The target is the FeoA family protein from Fusobacterium: MVVPLAFAEQNKYFTIKNINSSSREKITLAEKGICTGNKICLIKNTSDNFIVKIGQCQYVIGFGFARNIMVEC

The starting binder is an antibody Fv, numbered sequentially along each chain: VH: EVQLQQSGAELVKPGASVKLSCKASGYTFTDYLMHWVKQRPGQGLEWIGLILPAKGYAYYNEKFKTRATLTVDKSSSTAYMQLSSLTSEDSAVYYCARTDISSENWALDVWGTGTTVTVSS VL: QIVLTQSPALMAASPGEKVTITCSVSSSISIDDLHWYQQKSETSPKPWIYGASNLASGVPIRFSGSGSGTSYSLTISSLEAEDAATYYCQQHYSLPFTFGGGTKLEIK

The two are predicted to dock like this:
């Protein structure tokens, strides 16, 4: 089942299936390693902030990015 | 035709709970988020929360988090909102509304018929 | 949370007049995340303008939306009697989603 990362289970790794965003936004995410085929983990979600982990790096992304990253659960 | 049909008016006493329903038809229930919105008479709109029907996972406005519970029944394509510890401030029309999960701009594209809740002492 | 402030709260205008309603946002948001709804008495709100400037299905072309960042507006180029309603802006840029306080538009 494919769901937005914003609503994925915390502390589990999922494969990114696609990113529902503009080419510019995809480039910004890809610079952080957030692209189709890679694994991503939602560490913590609050109303405004989504802490994600890709490999050894953690980033804070907004709801708009987190809802556009579609993952396989 | 896409429709969100909501349950009928409720008259309840202070301190009670109410459970409102929102039956979806004409679309794939699990492809859309279901939101709940409050409107007091003569007042604006206030977002209560949303639920992802596929997983039953809900997100709440902090203001409502301790008193509201969102659930779904996938087999009947029905969303529910239970609101507890009612006061006169809860007298309002409550709407369900949907958002396409895959859309870039999460507009509330279809709204339910609304349920009037009246809390009277 | 993001606060949406609509102005004016209440207005009246004559048929044929140009009407502009504003929505000020407490911090900058994407235009894709600002929407407008029309609500008439005793009915559910209807989607009216999405992504700041895109008209929903069935909305007359006399309506338009514009803005960016913290300032958005809904404009009616020539008011008609059927446009009497309350108009709400809404953001879904961040949780919790929030609405403006509404602008009630009456016909003189």
């Amino acid at each position: 089942m494919v769901v937005p990362l914003a609503f994925a289970e915390q502390n589990k790794y999922f494969t990114i299936k696609n990113i529902n965003s503009s080419s510019r936004e995809k480039i910004t995410l890809a610079e952080k390693g957030i692209c189709t085929g890679n694994k991503i983990c939602l560490i913590k979600n609050t109303s405004d902030n989504f802490i994600v982990k890709i490999g050894q790096c953690q980033y804070v992304i907004g709801f708009g990015f987190a809802r556009n990253i579609m993952v396989e659960c | 035709e896409v429709q969100l049909q909501q349950s009928g008016a409720e008259l309840v006493k202070p301190g009670a709970s109410v459970k409102l329903s929102c039956k979806a038809s004409g679309y794939t229930f699990t492809d859309y988020l279901m939101h709940w919105v409050k409107q007091r008479p003569g007042q604006g709109l206030e977002w209560i929360g949303l639920i992802l029907p596929a997983k039953g996972y809900a997100y709440y406005n902090e203001k409502f988090k301790t008193r509201a519970t969102l659930t779904v029944d996938k087999s009947s394509s029905t969303a529910y909102m239970q609101l507890s510890s009612l006061t006169s401030e809860d007298s309002a029309v409550y709407y369900c509304a949907r958002t396409d999960i895959s859309s870039e701009n999460w507009a509330l594209d279809v709204w339910g018929t609304g349920t009037t809740v009246t809390v009277s002492s | 949370q993001i606060v949406l402030t609509q102005s004016p709260a209440l207005m009246a205008a004559s048929p044929g007049e140009k009407v502009t309603i504003t929505c000020s946002v407490s911090s900058s948001i994407s235009i894709d995340d600002l929407h407008w709804y029309q609500q008439k008495s005793e009915t559910s709100p209807k989607p009216w303008i999405y992504g700041a400037s895109n008209l929903a299905s069935g909305v007359p072309i006399r309506f338009s939306g514009s803005g960016s960042g913290t300032s958005y507006s809904l404009t009616i180029s020539s008011l008609e009697a059927e446009d009497a309603a309350t108009y709400y802006c809404q953001q879904h840029y961040s949780l919790p989603f929030t609405f403006g306080g509404g602008t009630k538009l009456e016909i003189k």

None of these binders has been made or tested, so all structures and binding effects are predictions.

Heavy Leu33, in CDR-H1, rests against target Phe7. Would you expect Leu33Glu to loosen the predicted hold of the parent, meaning the best design so far? Yes, it loosens, and the variant cannot be placed reliably on the target. Trading a greasy side chain for a charged one probably gives the phenylalanine ring a poorer neighbor.

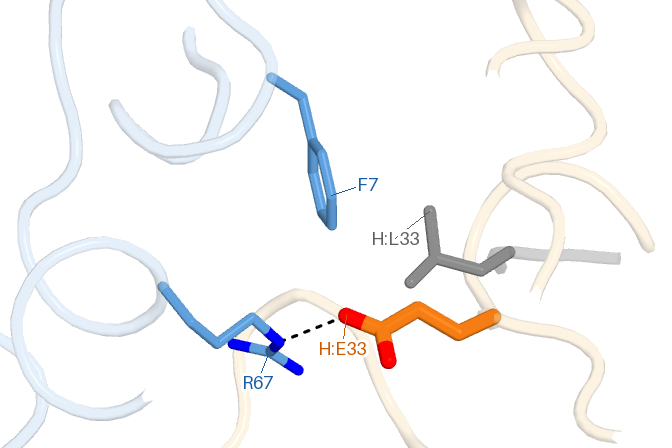
Heavy Leu33Glu is shown near target Phe7 and Arg67, with the old side chain gray, the new one orange and the target's residues blue. The close-ups each come from a single predicted structure, whose polar contacts are dashed; the discussion ignores those that don't recur across predictions.

Light Leu95, in CDR-L3, touches target Ser47 and Phe63. Where does the Leu95Gly variant land relative to the parent in predicted binding? Below it, with no dependable docking position. Glycine has no side chain to cover Phe63, and it may also make the loop floppier.

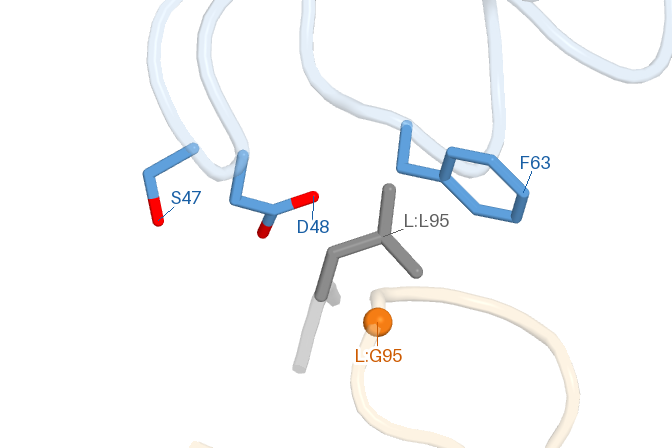
Light Leu95Gly is shown with target Ser47, Asp48 and Phe63.

Heavy Trp106, in CDR-H3, lies against target Phe7 and Arg67. What does Trp106Asp do to predicted binding? It impairs it and leaves the binding geometry uncertain. Aspartate could in principle pair with the arginine, but it likely cannot replace a broad ring that suits both aromatic and positively charged neighbors.

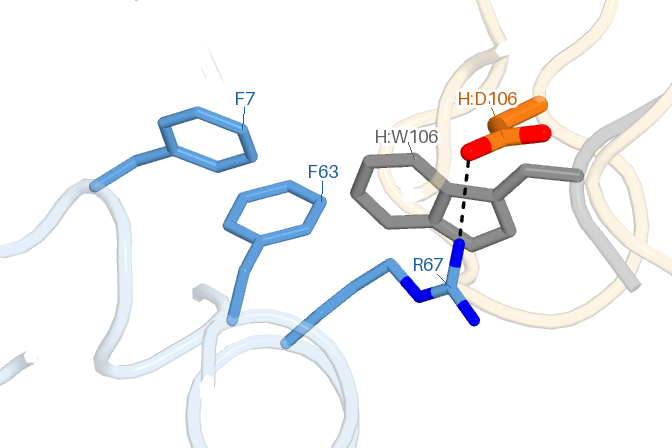
Heavy Trp106Asp is shown with target Phe7, Phe63 and Arg67.

Heavy Leu33 and Tyr59 both touch target Phe7, Tyr59 also hydrogen-bonds to the backbone of target Ala6, and light Leu95 meets target Ser47 and Phe63. Would you expect heavy Leu33Pro and Tyr59Phe with light Leu95Arg to loosen the modelled hold? Yes, and no clear arrangement emerges. Proline constrains the backbone, phenylalanine lacks the hydroxyl, and arginine brings charge to a nonpolar contact. Any of these could be responsible.

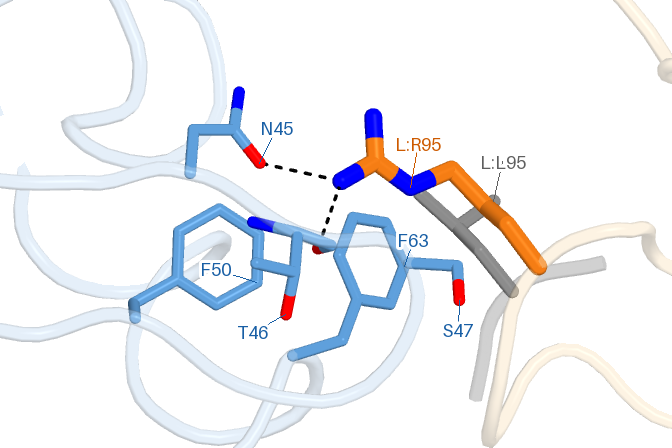
Light Leu95Arg is shown with target Asn45, Thr46, Ser47, Phe50 and Phe63.

Heavy Tyr57, in CDR-H2, only grazes target Phe7, while heavy Trp106 leans on Phe7 and Arg67. Where does a variant with Tyr57Asn and Trp106Ala land in predicted binding? Below the parent, again without a trustworthy placement. Losing the tryptophan is a plausible cause, given the aspartate result, but Asn57 may contribute too.

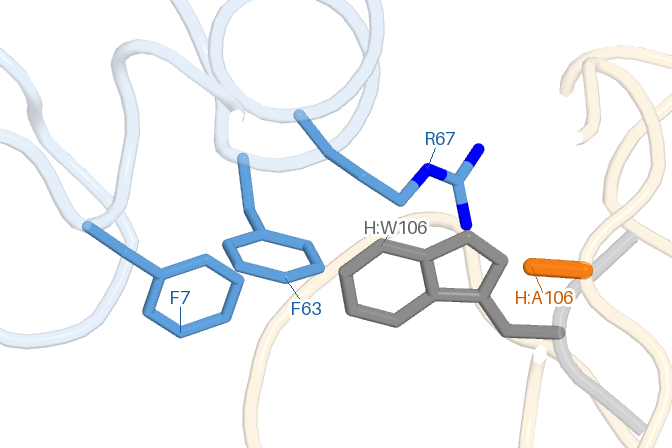
Heavy Trp106Ala is shown with target Phe7, Phe63 and Arg67.

Light Phe97, in CDR-L3, sits against target Phe63. What does Phe97Tyr do to predicted binding? It leaves it about unchanged, so the parent stays. Tyrosine keeps the Phe63 contact, and heavy Tyr59 picks up target Ser47 and Phe50. The ring seems to do the work here, and the added hydroxyl finds no partner on the target.

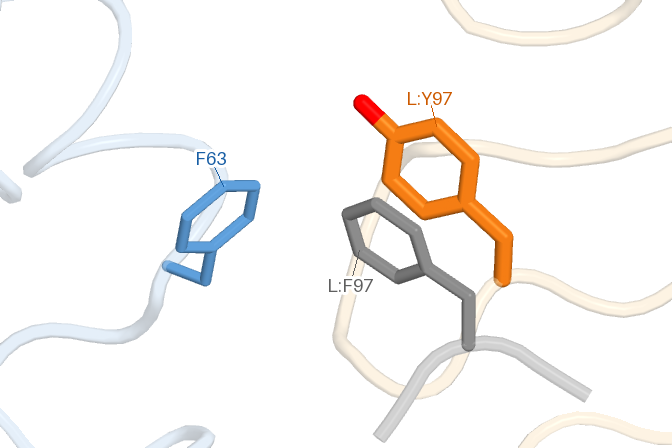
Light Phe97Tyr is shown with target Phe63.

Heavy Tyr57 makes only its glancing contact with target Phe7. Would you expect Tyr57Lys to loosen the predicted hold? No, it tightens it greatly, and this variant becomes the parent. Lys57 lies along Phe7 and hydrogen-bonds to target Asn45 and the Ala6 backbone. Heavy Tyr59 also gains target Ala6 and Phe50, and heavy Glu104 reaches target Asn20. Lysine probably fits because its flexible carbon chain can cover the ring while its amino group reaches polar atoms beyond.

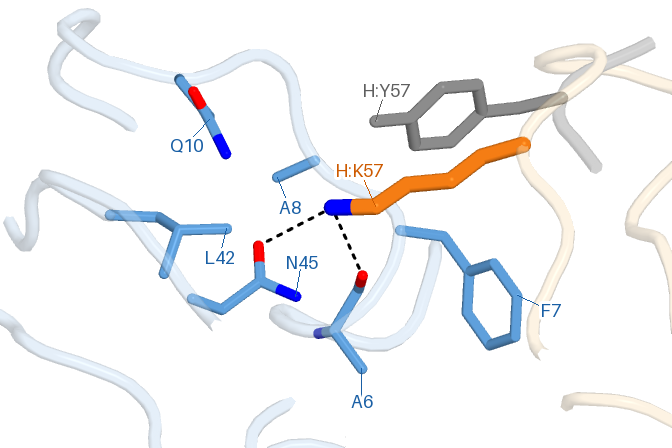
Heavy Tyr57Lys is shown with target Ala6, Phe7, Ala8, Gln10, Leu42 and Asn45.

Heavy Glu104 touches target Asn20, and both it and light His92 hydrogen-bond through their backbones to target Arg67. Where does heavy Glu104Ile with light His92Asp land in predicted binding? Above the parent, so both swaps carry forward. The backbone bonds survive, Ile104 still meets Asn20, Asp92 adds a salt bridge to Arg67, and heavy Trp106 gains target Pro4. The new charge pair is an appealing explanation, though the swaps are not tested separately.

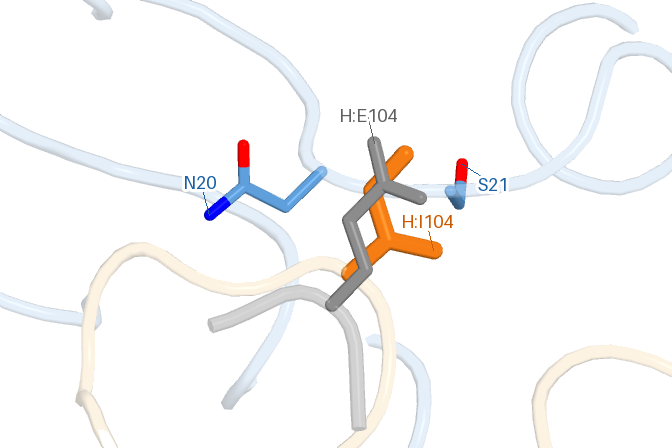
Heavy Glu104Ile is shown with target Asn20 and Ser21.

Heavy Ser103 brushes target Asn20, while heavy Ile104 presses against it and makes a backbone bond to target Arg67. What do Ser103Val and Ile104Glu do to predicted binding? They impair it, and both are dropped. Val103 remains marginal, and Glu104 keeps the backbone bond but loses the Asn20 contact. This hints that isoleucine is useful at 104, although the valine could share the blame.

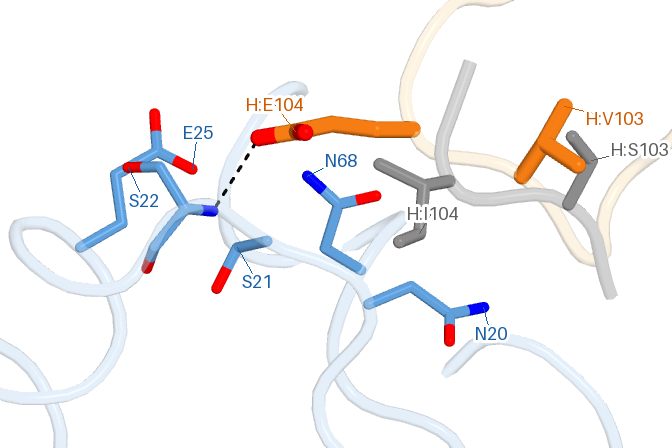
Heavy Ile104Glu and Ser103Val are shown with target Asn20, Ser21, Ser22, Glu25 and Asn68.

In the current parent, heavy Tyr59 touches target Ala6, Phe7, Ser47, Phe50 and Phe63, and hydrogen-bonds to Asn45 and the Ala6 backbone. Would you expect Tyr59Trp to loosen the predicted hold? Yes, it loosens. Tryptophan keeps the aromatic contacts and the Ala6 bond and reaches target Thr46, but neither it nor heavy Lys57 bonds to Asn45. Heavy Ile101 also loses target Pro4, and light Leu95 loses Ser47. The larger ring seems to unsettle the surrounding fit.

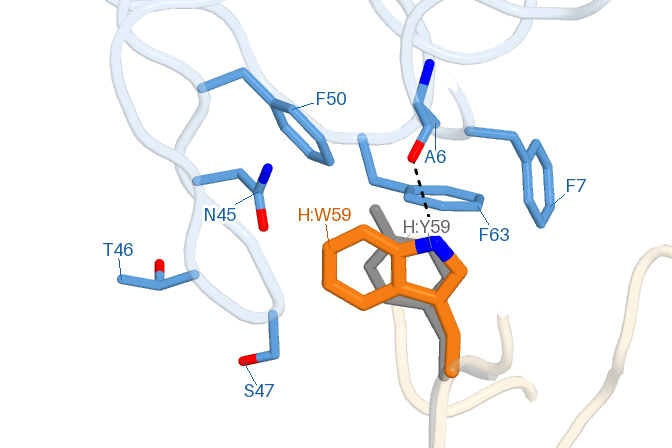
Heavy Tyr59Trp is shown with target Ala6, Phe7, Asn45, Thr46, Ser47, Phe50 and Phe63.

Heavy Leu52 touches target Phe7, heavy Ser102 makes a backbone bond to target Asn20, and light Asp92 pairs with target Arg67. Where does heavy Leu52Tyr and Ser102Gly with light Asp92Arg land in predicted binding? About on par with the parent, which stays. Tyr52 spans target Val3 and Phe7, Gly102 loses the Asn20 bond, and Arg92 puts a positive charge beside Arg67. Gains and losses may cancel, or each may matter little.

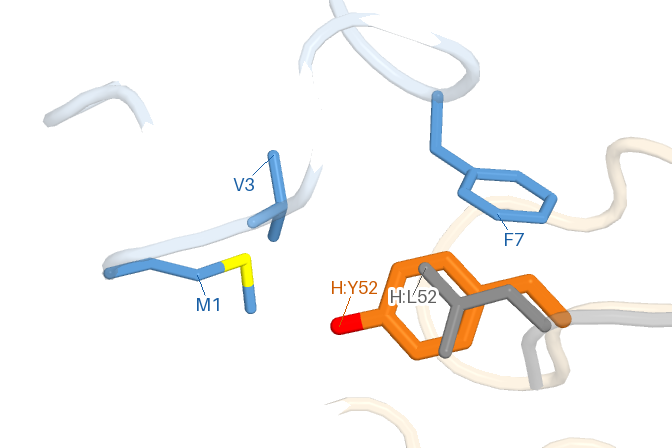
Heavy Leu52Tyr is shown with target Met1, Val3 and Phe7.

Heavy Ser103 skims target Asn20, heavy Trp106 contacts target Pro4, Phe63 and Arg67, and light Leu95 meets target Ser47 and Phe63. What do heavy Ser103Tyr and Trp106Glu with light Leu95Met do to predicted binding? They impair it severely, and the variant has no well-defined position on the target. An acid in place of the tryptophan is the likeliest culprit, as aspartate alone was harmful, but the other swaps cannot be cleared.

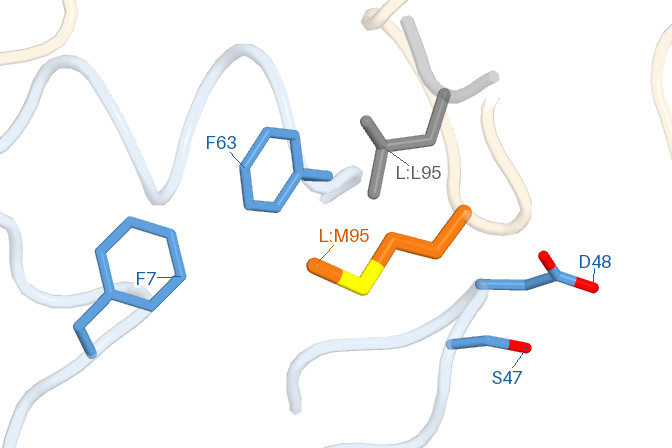
Light Leu95Met is shown with target Phe7, Ser47, Asp48 and Phe63.

Heavy Leu52 touches target Phe7, heavy Lys55 touches target Val3, and light Ser30, in CDR-L1, has no lasting contact. Would you expect heavy Leu52Tyr and Lys55Val with light Ser30Arg to loosen the predicted hold? No, it tightens, and all three swaps enter the parent. Tyr52 covers Val3 and Phe7, and Val55 joins it on Phe7. Arg30 forms a salt bridge with target Glu25 and hydrogen-bonds to target Asn68 and the Gly64 backbone, despite lying near the like charge of Arg67.

Nearby, light Tyr93 gains target Phe65, and light Ser94 and the Leu95 backbone bond to target Asp48, while heavy Lys57 and Tyr59 give up their bonds to target Asn45. The arginine's long reach into a polar patch plausibly helps, but the gain belongs to the set.

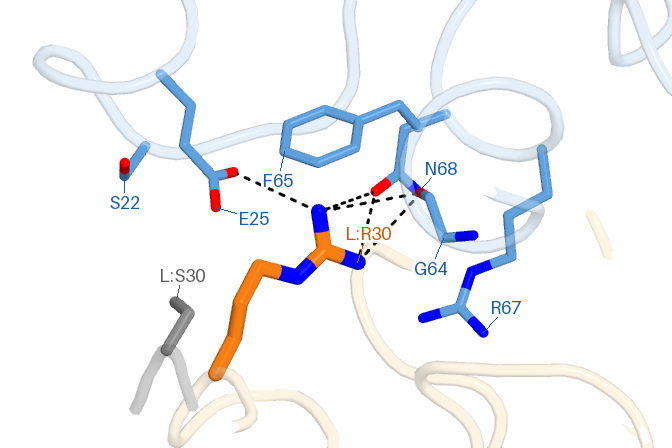
Light Ser30Arg is shown with target Ser22, Glu25, Gly64, Phe65, Arg67 and Asn68.

Heavy Tyr59 bonds to the backbone of target Ala6 and touches Ala6, Phe7, Phe50 and Phe63, while the heavy Ser102 backbone bonds to target Asn20. Where does Tyr59Ile with Ser102Leu land in predicted binding? Below the parent. Leu102 keeps its backbone bond, but Ile59 retains only Phe7 and Phe63, and light Tyr93 loses target Phe65. The likelier cause is isoleucine, which lacks tyrosine's reach and hydroxyl.

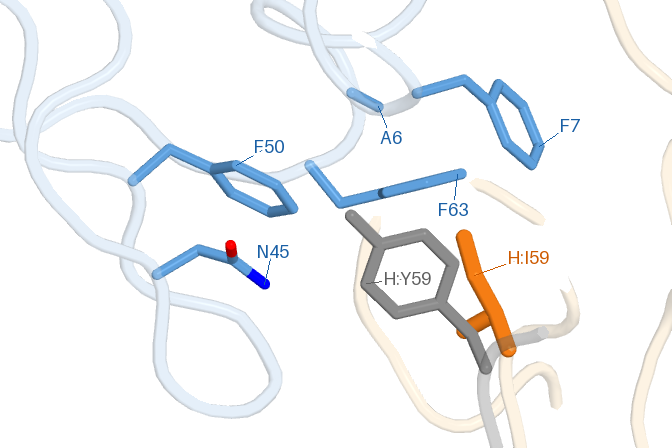
Heavy Tyr59Ile is shown with target Ala6, Phe7, Asn45, Phe50 and Phe63.

Heavy Tyr52 covers target Val3 and Phe7, and light Phe97 meets target Phe63. What do heavy Tyr52Ile and light Phe97Ile do to predicted binding? They weaken it sharply. Ile52 keeps only Phe7, and Ile97 has no consistent contact. Heavy Leu33 and Lys57 both lose Phe7, and Lys57 loses its bond to target Ala6, despite some new contacts elsewhere. Shorter, branched side chains apparently cannot fill in for these rings, though either swap could dominate.

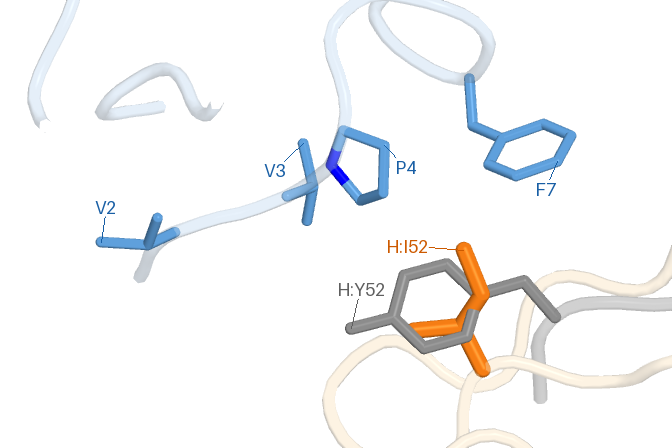
Heavy Tyr52Ile is shown with target Val2, Val3, Pro4 and Phe7.

Heavy Val55 touches target Phe7, and heavy Ile101 touches target Pro4. Would you expect Val55Leu with Ile101Pro to loosen the predicted hold? No, it is about unchanged, and neither swap is kept. Leu55 extends to target Met1 and Val3 as well as Phe7, and Pro101 still meets Pro4. Both positions seem to tolerate another nonpolar residue, and the extra contact brings no clear net benefit.

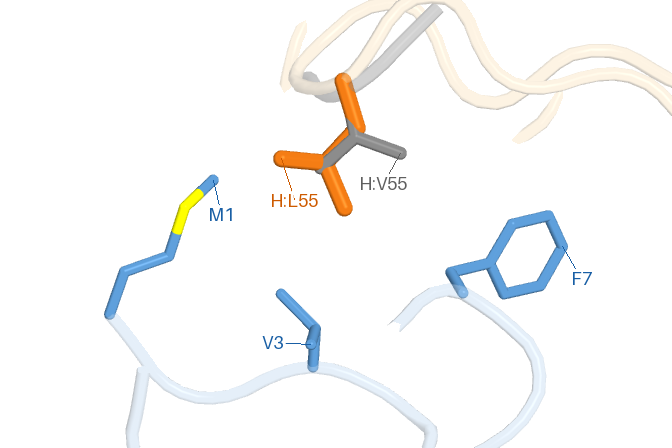
Heavy Val55Leu is shown with target Met1, Val3 and Phe7.

Heavy Leu33 rests on target Phe7, heavy Ile101 on Pro4, and heavy Trp106 on Phe7, Phe63 and Arg67. Where does a variant with Leu33Glu, Ile101Pro and Trp106Ser land in predicted binding? Below the parent. Glu33 keeps Phe7 and forms a salt bridge with Arg67, and Pro101 keeps Pro4 and adds a backbone bond to target Asn68. Ser106, however, only grazes Arg67, and the bonds from heavy Lys57 to target Ala6 and heavy Ile104 to Arg67 disappear. The new polar contacts probably cannot repay the lost ring and bonds.

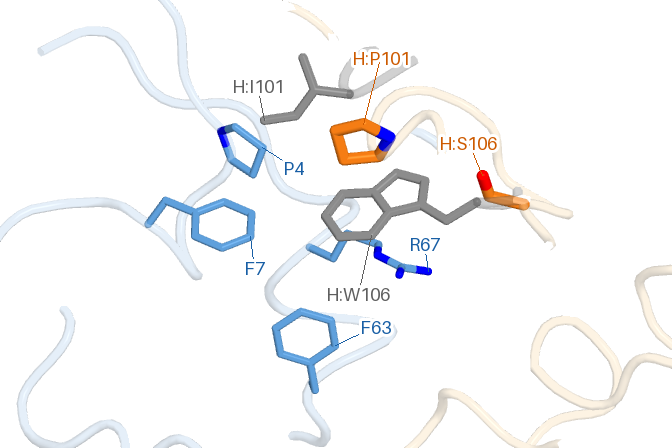
Heavy Ile101Pro and Trp106Ser are shown with target Pro4, Phe7, Phe63 and Arg67.

Heavy Lys57 and Tyr59 both touch target Phe7 and bond to the Ala6 backbone, with Tyr59 also reaching Phe50 and Phe63. Light Tyr93 touches target Phe65 and shares a backbone bond with Gly64. What do heavy Lys57Gly and Tyr59Pro with light Tyr93Trp do to predicted binding? They impair it. Trp93 keeps the tyrosine's contacts and settles against Gly64, though light Arg30 loses that residue. Gly57 and Pro59 retain only Phe7, glycine faintly. The missing Ala6 bonds and aromatic contacts likely outweigh anything tryptophan adds.

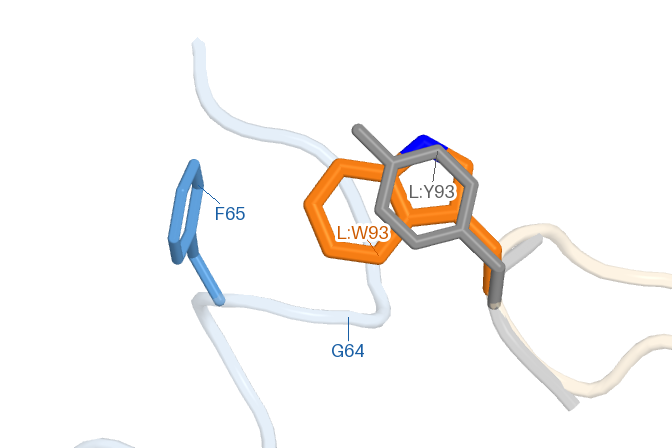
Light Tyr93Trp is shown with target Gly64 and Phe65.

The best design overall carries heavy Leu52Tyr, Lys55Val, Tyr57Lys and Glu104Ile, with light Ser30Arg and His92Asp. It is predicted to bind far better than the start, through a confidently modelled interface.

Its sequence is: VH: EVQLQQSGAELVKPGASVKLSCKASGYTFTDYLMHWVKQRPGQGLEWIGLIYPAVGKAYYNEKFKTRATLTVDKSSSTAYMQLSSLTSEDSAVYYCARTDISSINWALDVWGTGTTVTVSS VL: QIVLTQSPALMAASPGEKVTITCSVSSSIRIDDLHWYQQKSETSPKPWIYGASNLASGVPIRFSGSGSGTSYSLTISSLEAEDAATYYCQQDYSLPFTFGGGTKLEIK

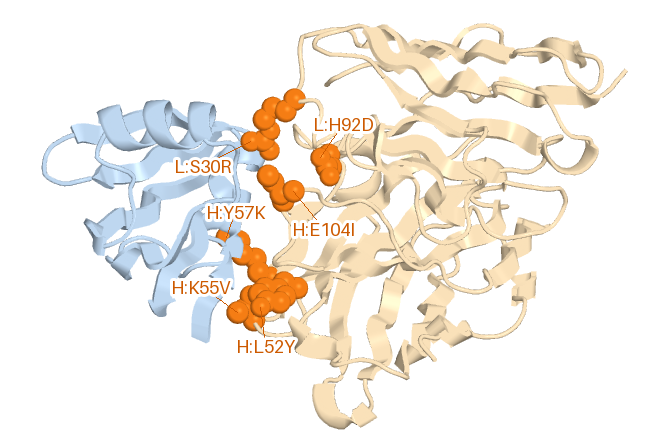
The whole final complex is shown with the target pale blue, the binder pale orange and the side chains that differ from the start as orange spheres.

The predictions favor a binder that surrounds target Phe7 and Phe63 with nonpolar surface. Heavy Leu33, Leu50, Tyr52 and Val55 gather around Phe7, light Leu95 and an aromatic ring at light 97 cover Phe63, and heavy Tyr59 and Trp106 reach both. Lysine at heavy 57, lying along Phe7 and bonding to the target Ala6 backbone, gives the clearest gain from a single swap.

Around this core, the favored design has nonpolar residues at heavy 101 and 104, against target Pro4 and Asn20. It also matches charges, with light Asp33 and Asp92 facing target Arg67 and light Arg30 facing target Glu25, although none of these pairs is tested alone.

The predictions argue against small or acidic residues at heavy 106, glutamate at heavy 33, glycine at light 95, and giving up the rings at heavy 52 and light 97 together. Every variant that replaces heavy Tyr59 also fares worse, even with the larger tryptophan, so added bulk or a new salt bridge looks worthwhile only when the fit around the two phenylalanines is preserved.